# Fitting a nanobody to a GDSL esterase/lipase

The site on this GDSL esterase/lipase from Pentapetalae mixes hydrophobic, polar and charged side chains across helices, strands and loops. A binder must displace water from this surface while making up for the hydrogen bonds that water supplied. All structures and binding outcomes here are computed predictions, not measurements.

Target sequence: MKQCVIEVIHAGEQLGAESTIPYLNPELAGEKLLVGANFASAGIGVLNDTGIQFLSIIRIYRQLEFFQEYQQRLSALIGPEQAQSRVNKGIVLIVLGGNDFVNNYFQPLSLRPRQYSLPDFARLVVTEYRKILKRLYELGARRVMVTGTGPLGCVPSELATRGRNGGCDPDAQRAAALYNPMLEQMLLSLNHEVGLDVFIAANTGNMLLDFIDNPQAYGLCPTNYCYIL

Starting nanobody (VHH): EVQLVESGGGLVQAGESLRLSCAASGSLRNINYMGWYRQPPGKQREGVAAISASGVTYYAESVKGRFAISKANAKNTVYLQMNSLRPEDTAVYYCKVFKLITEYWGQGTQVTVSS

Modelled complex:
Amino acid sequence: MKQCVIEVIHAGEQLGAESTIPYLNPELAGEKLLVGANFASAGIGVLNDTGIQFLSIIRIYRQLEFFQEYQQRLSALIGPEQAQSRVNKGIVLIVLGGNDFVNNYFQPLSLRPRQYSLPDFARLVVTEYRKILKRLYELGARRVMVTGTGPLGCVPSELATRGRNGGCDPDAQRAAALYNPMLEQMLLSLNHEVGLDVFIAANTGNMLLDFIDNPQAYGLCPTNYCYIL
Amino acid sequence: EVQLVESGGGLVQAGESLRLSCAASGSLRNINYMGWYRQPPGKQREGVAAISASGVTYYAESVKGRFAISKANAKNTVYLQMNSLRPEDTAVYYCKVFKLITEYWGQGTQVTVSS
Repeated sequence: MKQCVIEVIHAGEQLGAESTIPYLNPELAGEKLLVGANFASAGIGVLNDTGIQFLSIIRIYRQLEFFQEYQQRLSALIGPEQAQSRVNKGIVLIVLGGNDFVNNYFQPLSLRPRQYSLPDFARLVVTEYRKILKRLYELGARRVMVTGTGPLGCVPSELATRGRNGGCDPDAQRAAALYNPMLEQMLLSLNHEVGLDVFIAANTGNMLLDFIDNPQAYGLCPTNYCYIL
Repeated sequence: EVQLVESGGGLVQAGESLRLSCAASGSLRNINYMGWYRQPPGKQREGVAAISASGVTYYAESVKGRFAISKANAKNTVYLQMNSLRPEDTAVYYCKVFKLITEYWGQGTQVTVSS
């Protein structure tokens, strides 16, 4: 389960010529702010009760507050006009939703399966995700890459002994099959609402890696500004 | 890198149907969606319909139930079937491909619906 989150964190390190620094790292100061920042916290989801079993998480709405604070620090460094321009032109990478299933709905003691069917839970997650994305837009994000969950519950076969019959968790695969189309529909709807193509479905697998490895194919220079949530 | 060629526009009477086509060529990997936008006379361009690479569709409320977007993957072509056309559907219709963070537009095709 951490493997899906780890893929996103590593992708953020490869999006520019220089790696982003975690927001709470004291070394994120001065000109290093110009590269961007990493706000990600392993184990979080869209829902506030996702990841409560983990000791030190920074929930998504707190990360949004840090993103706003980052912009204030950037404004103090380069002035408000240039700070807004960098935020507008920067790439925000956000990966949420997978943990709401693996670290919430499918946890043995979760109350969520008693409250929601799996399709209704996927709709709940997407509904709350829409609010998060609207907040990013209000904060000035204009280029937001939104990933789906990828293949939830697909664990690598144990290398030596089980490579022939490695399998994915069927419940997690069903969750991904329900959630990912709903996410895409929501992104199309949200872009229509804001009148701009801001929120880009970056399907997992090769699309994100292709962007990282070939930024010029997408009209980018190596020094693009990157924000990871 | 991506070229888009629209066709199928023209003059029709209210209540009639029209089918627009958009053929895409060039570097077509990692397309997020393809879609149709329109610009009515004297108005801003507005979204009409979109289809994702996985086949998820979206329609503007003003065309839902009357318009249908589809694609032929083997031909890299997206279609807009426009039924029950109204005078307010009169516009230049543009095809768009959104490839990750980059957008590509066609030249537009005129659709005129007379009463």

Numbering is sequential along each chain and follows no antibody scheme. Each mutant is built from and compared with the baseline, the best design so far.

At the start, the binder's CDR1 loop reaches target Leu188, Ile200 and Asp210, while CDR2 lies along the helix from target Pro181 to His192. CDR3 pairs with target Asp197 and extends toward Met145 and Tyr218.

## The CDR3 flank and CDR1

Upon p.Tyr104Val, the complex is predicted to form about as readily as before. Neither tyrosine nor valine at this CDR3 position keeps a steady contact with the target, which probably explains why the ring is dispensable. The starting design remains the baseline.

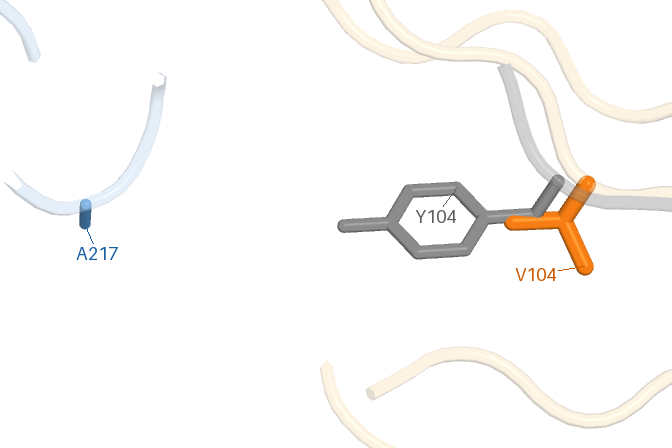
The p.Tyr104Val site with target Ala217, showing the old side chain in gray, the new one in orange and the target in blue. The close-ups each come from a single predicted structure, whose polar contacts are dashed; the discussion ignores those that don't recur across predictions.

The mutation p.Asn32Leu is unfavorable for predicted binding and is dropped. In CDR1, Asn32 rests against target Ile200 and hydrogen-bonds to the backbone of Ala201. Leucine cannot make that bond and is bulkier, but the mutant has no reliable modelled placement, so the cause is uncertain.

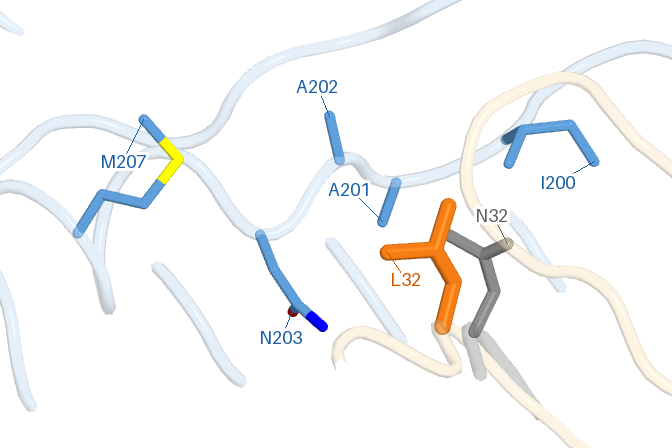
The p.Asn32Leu site with target Ile200, Ala201 and Met207.

## CDR3 and the helix beneath CDR2

Judged against the baseline, p.Ile101Leu confers essentially no change in predicted binding. Binder Ile101 touches target Ile91, Met145 and Leu220, whereas leucine touches Ile91 and Ile200. The isomers appear to trade one set of hydrophobic contacts for a comparable one, and isoleucine stays.

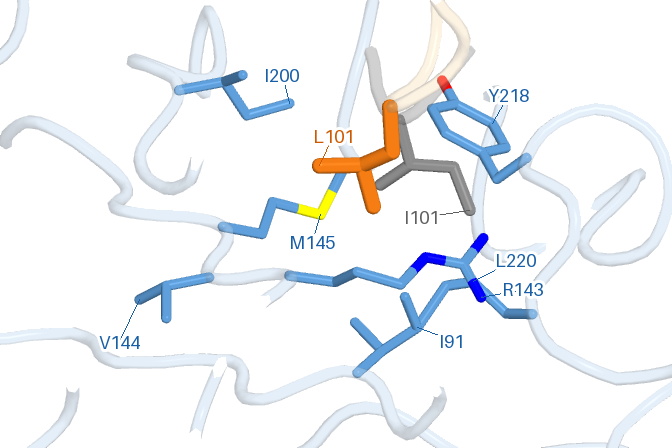
The p.Ile101Leu site with target Ile91, Met145, Ile200 and Leu220.

With p.Leu100Asn and p.Thr102Ile together, the complex is expected to form about as readily. Binder Leu100 lies against target Met145, Phe211 and Tyr218; asparagine instead meets Met207 and Tyr218 and hydrogen-bonds to Asp210 and Tyr218. Binder Thr102 bonds to the backbone of target Tyr218, while isoleucine only grazes Ala217 and Tyr218. The new polar contacts may offset the losses, and the baseline stands.

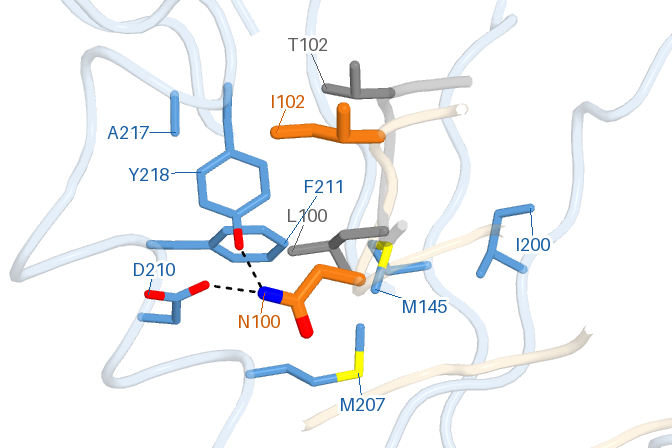
The p.Leu100Asn and p.Thr102Ile sites with target Met145, Asp210, Phe211 and Tyr218.

The pair p.Tyr58Ser and p.Lys96His is unfavorable for computed binding. Tyr58 of CDR2 covers target Leu188, Ser189 and His192 and hydrogen-bonds to that histidine. Lys96 of CDR3 forms a salt bridge with target Asp197. Serine is too small to cover the same surface, and histidine is shorter than lysine and mostly uncharged. Either loss could matter, but the mutant cannot be placed with confidence. Neither mutation is kept.

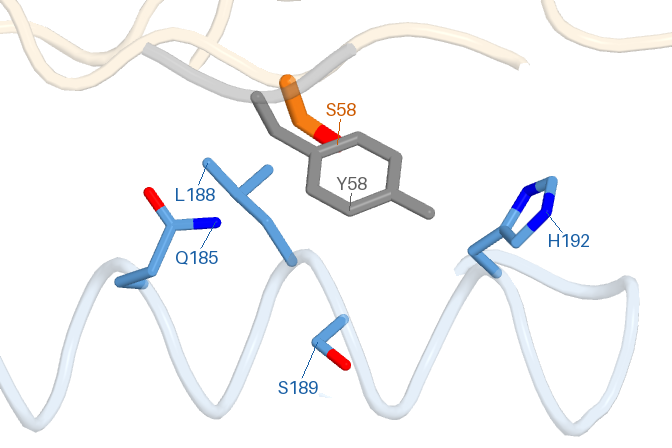
The p.Tyr58Ser site with target Gln185, Leu188, Ser189 and His192.

## CDR3 against the target strands

Relative to the baseline, p.Leu100Phe with p.Thr102Arg confers greatly improved predicted binding. Like leucine, binder Phe100 contacts target Met145 and Phe211, but it also reaches Ile91 and Ile200. Binder Arg102 leans on target Tyr218 and bonds to the backbone of Gln216, replacing threonine's bond to the Tyr218 backbone.

Elsewhere, binder Asn32 and Tyr37 lose their hydrogen bonds to target Ala201 and Asp197, respectively. Fuller burial of nonpolar surface plausibly outweighs these losses, although this mutant cannot divide the credit between its mutations. Both enter the baseline.

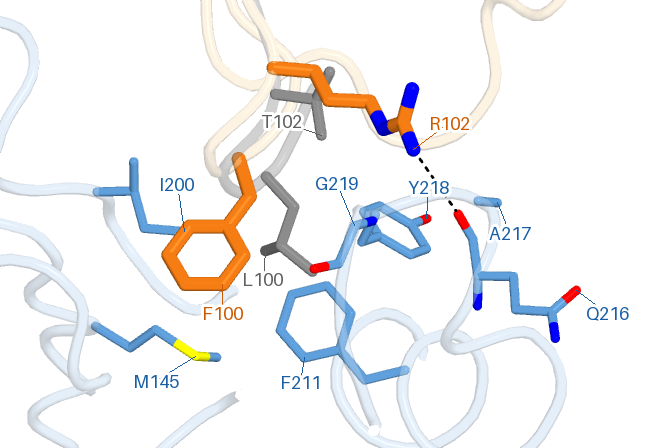
The p.Leu100Phe and p.Thr102Arg sites with target Met145, Ile200, Phe211, Gln216 and Tyr218.

Upon p.Lys96Leu and p.Ile101Tyr, the modelled complex forms far less readily. Leucine removes the charge that pairs with target Asp197. Tyrosine puts a hydroxyl-bearing ring in place of binder Ile101, which in this baseline touches target Arg143 and Leu220. No dependable arrangement emerges and the effects cannot be separated, so both mutations are set aside without a clear culprit.

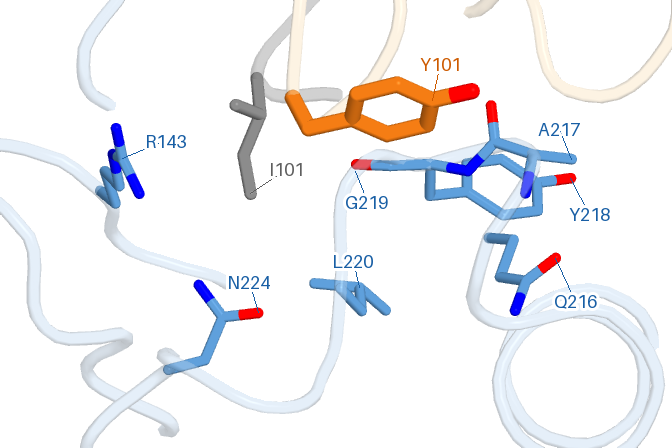
The p.Ile101Tyr mutation laid onto the earlier design's pose, with target Arg143, Tyr218 and Leu220.

The mutation p.Phe100Gly is strongly unfavorable for predicted binding. It deletes the ring that contacts target Ile91, Met145, Ile200 and Phe211, and the binder's position becomes uncertain. Lost packing and a more flexible loop are both likely costs. Arg102 is still present, so it evidently cannot sustain the interface alone. Phe100 stays.

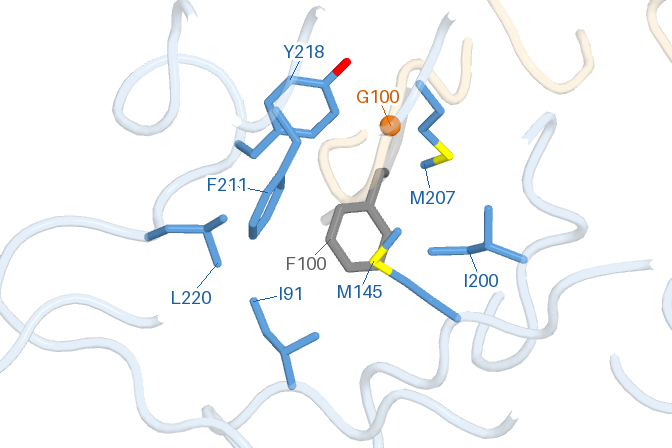
The p.Phe100Gly site with target Ile91, Met145, Ile200 and Phe211.

Compared with the baseline, p.Ile101Asn confers sharply diminished binding in the prediction and is discarded. A small amide replaces the hydrocarbon lying against target Arg143 and Leu220. There is no trustworthy structure to inspect, but a reasonable inference is that asparagine is costly to strip of water and gives little packing in return.

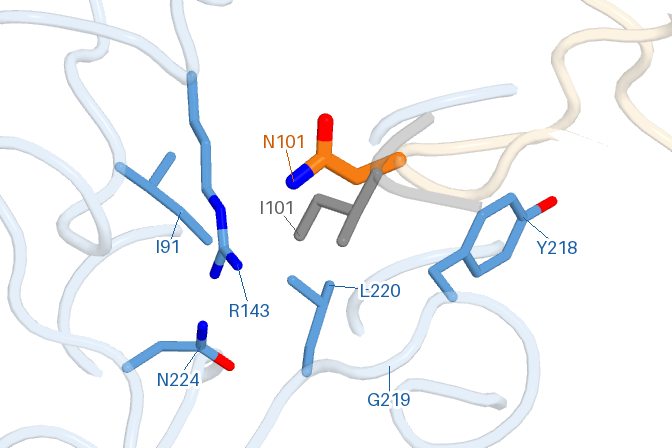
The p.Ile101Asn mutation laid onto the earlier design's pose, with target Ile91, Arg143 and Leu220.

After p.Ile101Phe, the complex is predicted to form more readily. Where isoleucine touches target Arg143 and Leu220, the ring spreads across the strand residues Ile91, Arg143, Val144, Met145 and Ile200. Its neighbors adjust: binder Phe100 gives up target Ile91 and gains Met207, and binder Arg102 loses its bond to target Gln216. A broad nonpolar face seems to suit these strands, and Phe101 joins the baseline.

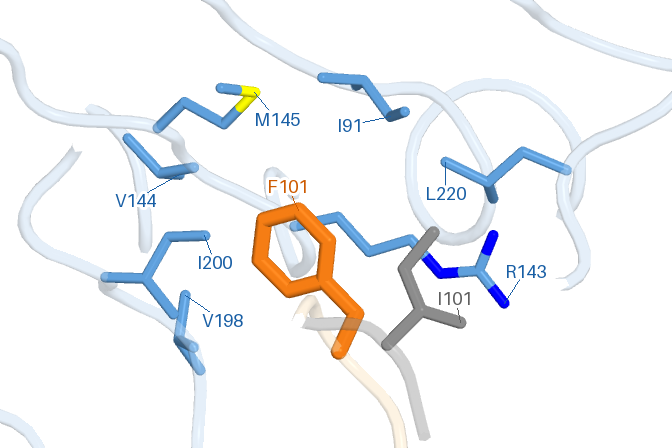
The p.Ile101Phe site with target Ile91, Arg143, Val144, Met145 and Ile200.

In this new background, p.Phe100Gly is unfavorable for modelled binding. Binder Phe100 now contacts target Met145, Ile200, Met207, Phe211, Tyr218 and Leu220, while glycine merely brushes Ala217, Tyr218 and Gly219. The penalty is milder than before, perhaps because Phe101 helps hold the loop in place. The baseline keeps both rings.

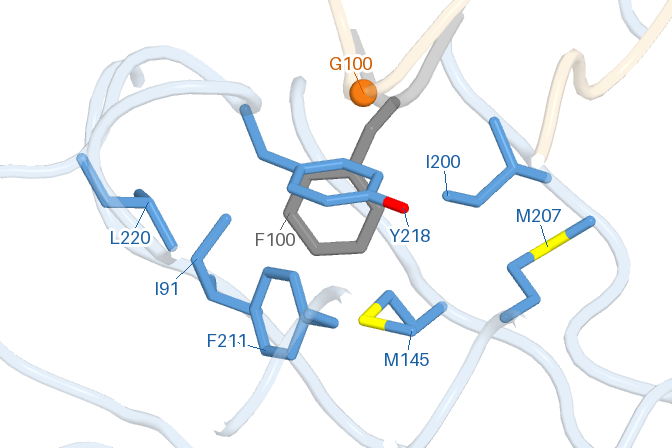
The p.Phe100Gly site with target Met145, Met207, Phe211, Tyr218 and Leu220.

## The helices and the surface around target Ile200

Judged against the baseline, p.Tyr58Lys confers much weaker predicted binding. Lysine still touches target Leu188 and His192, but lacks tyrosine's contact with Ser189 and its hydrogen bond to His192. Added contacts from binder Asn30 to target Met207 and from binder Tyr33 to target Asp197 do not compensate. A flexible, charged chain probably covers this helix less well than a flat ring, and Tyr58 is retained.

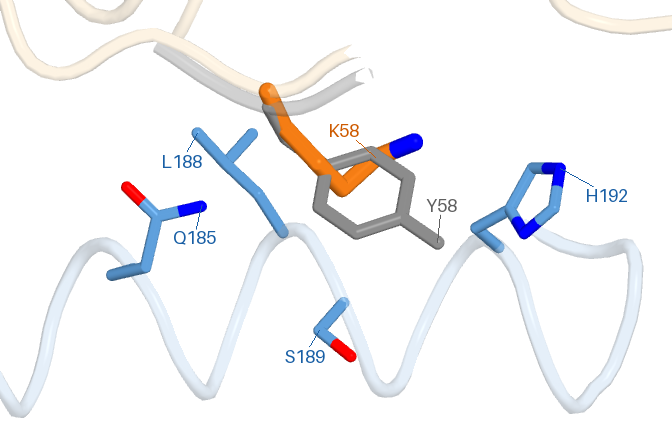
The p.Tyr58Lys site with target Gln185, Leu188, Ser189 and His192.

Upon p.Asn32Thr and p.Phe100Tyr, the complex is expected to form far less readily. Binder Thr32 keeps asparagine's contact with target Ile200. Binder Tyr100 retains target Ile200, Met207 and Tyr218 but loses Met145, Phe211 and Leu220, and a salt bridge from binder Arg29 to target Asp210 also disappears. The added hydroxyl may keep the ring from settling among nonpolar groups, though Thr32 could share the blame. Neither mutation is carried forward.

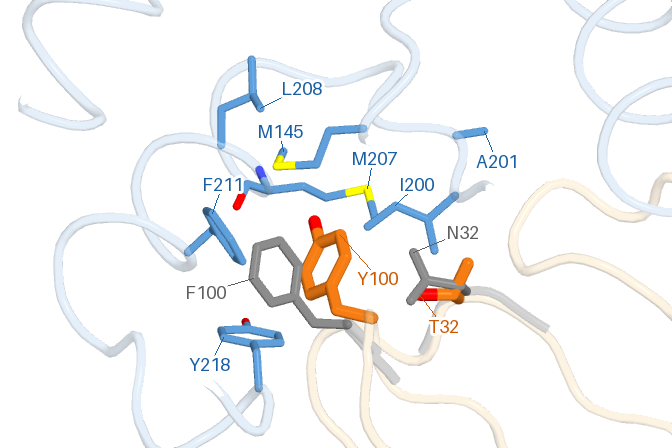
The p.Phe100Tyr and p.Asn32Thr sites with target Met145, Ile200, Ala201, Phe211 and Tyr218.

The mutation p.Phe98Val is favorable for predicted binding and is kept. Phe98 of CDR3 touches target Asp197 and Ile200, and valine touches only Asp197, so the local contacts do not explain the gain. Elsewhere, binder Tyr33 gains a hydrogen bond to target Asn191, binder Phe100 reaches target Ala202, and the backbones of binder Phe101 and target Tyr218 bond to each other. The smaller residue may let the loops settle differently.

In exchange, binder Phe100 leaves target Leu220, and binder Tyr58 loses its bond to target His192. This suggests that Tyr58 matters more for its ring than for that bond.

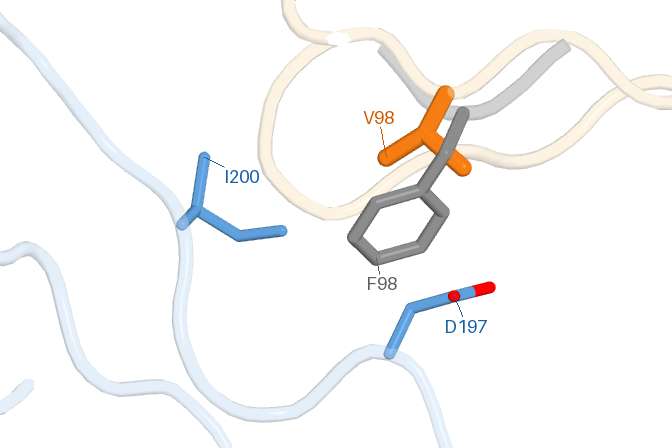
The p.Phe98Val site with target Asp197 and Ile200.

## The whole interface

The best design carries p.Phe98Val, p.Leu100Phe, p.Ile101Phe and p.Thr102Arg, all in CDR3. It is predicted to bind far better than the start, and its interface is modelled with confidence. In that structure, the hydrogen bonds from binder Asn32 and Arg102 to the backbones of target Ala201 and Gln216 are present again.

Final nanobody: EVQLVESGGGLVQAGESLRLSCAASGSLRNINYMGWYRQPPGKQREGVAAISASGVTYYAESVKGRFAISKANAKNTVYLQMNSLRPEDTAVYYCKVVKFFREYWGQGTQVTVSS

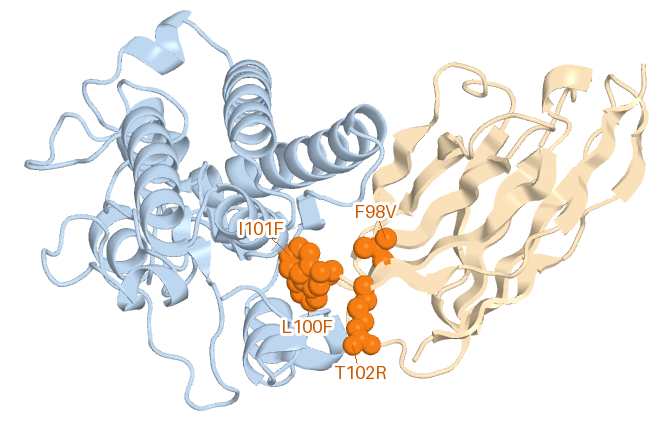
The whole final complex, with the target in pale blue, the binder in pale orange and side chains that differ from the start as orange spheres.

The predictions favor phenylalanines at binder positions 100 and 101, covering the hydrophobic patch of target Ile91, Met145, Ile200 and Phe211. Beside them, a compact valine is preferred to a ring at 98. Arginine fits at 102, although its own contribution is never isolated. Around this core, the favored designs keep Tyr58 against the target helix, Lys96 opposite target Asp197 and Asn32 beside the target strand, with the case for Lys96 resting only on double mutants.

The substitutions to avoid are glycine at 100, a small polar residue such as asparagine at 101, lysine at 58 and leucine at 32. Tyrosine at 100 or 101, serine at 58 and loss of the positive charge at 96 also deserve caution, as each appears in a double mutant with weaker predicted binding.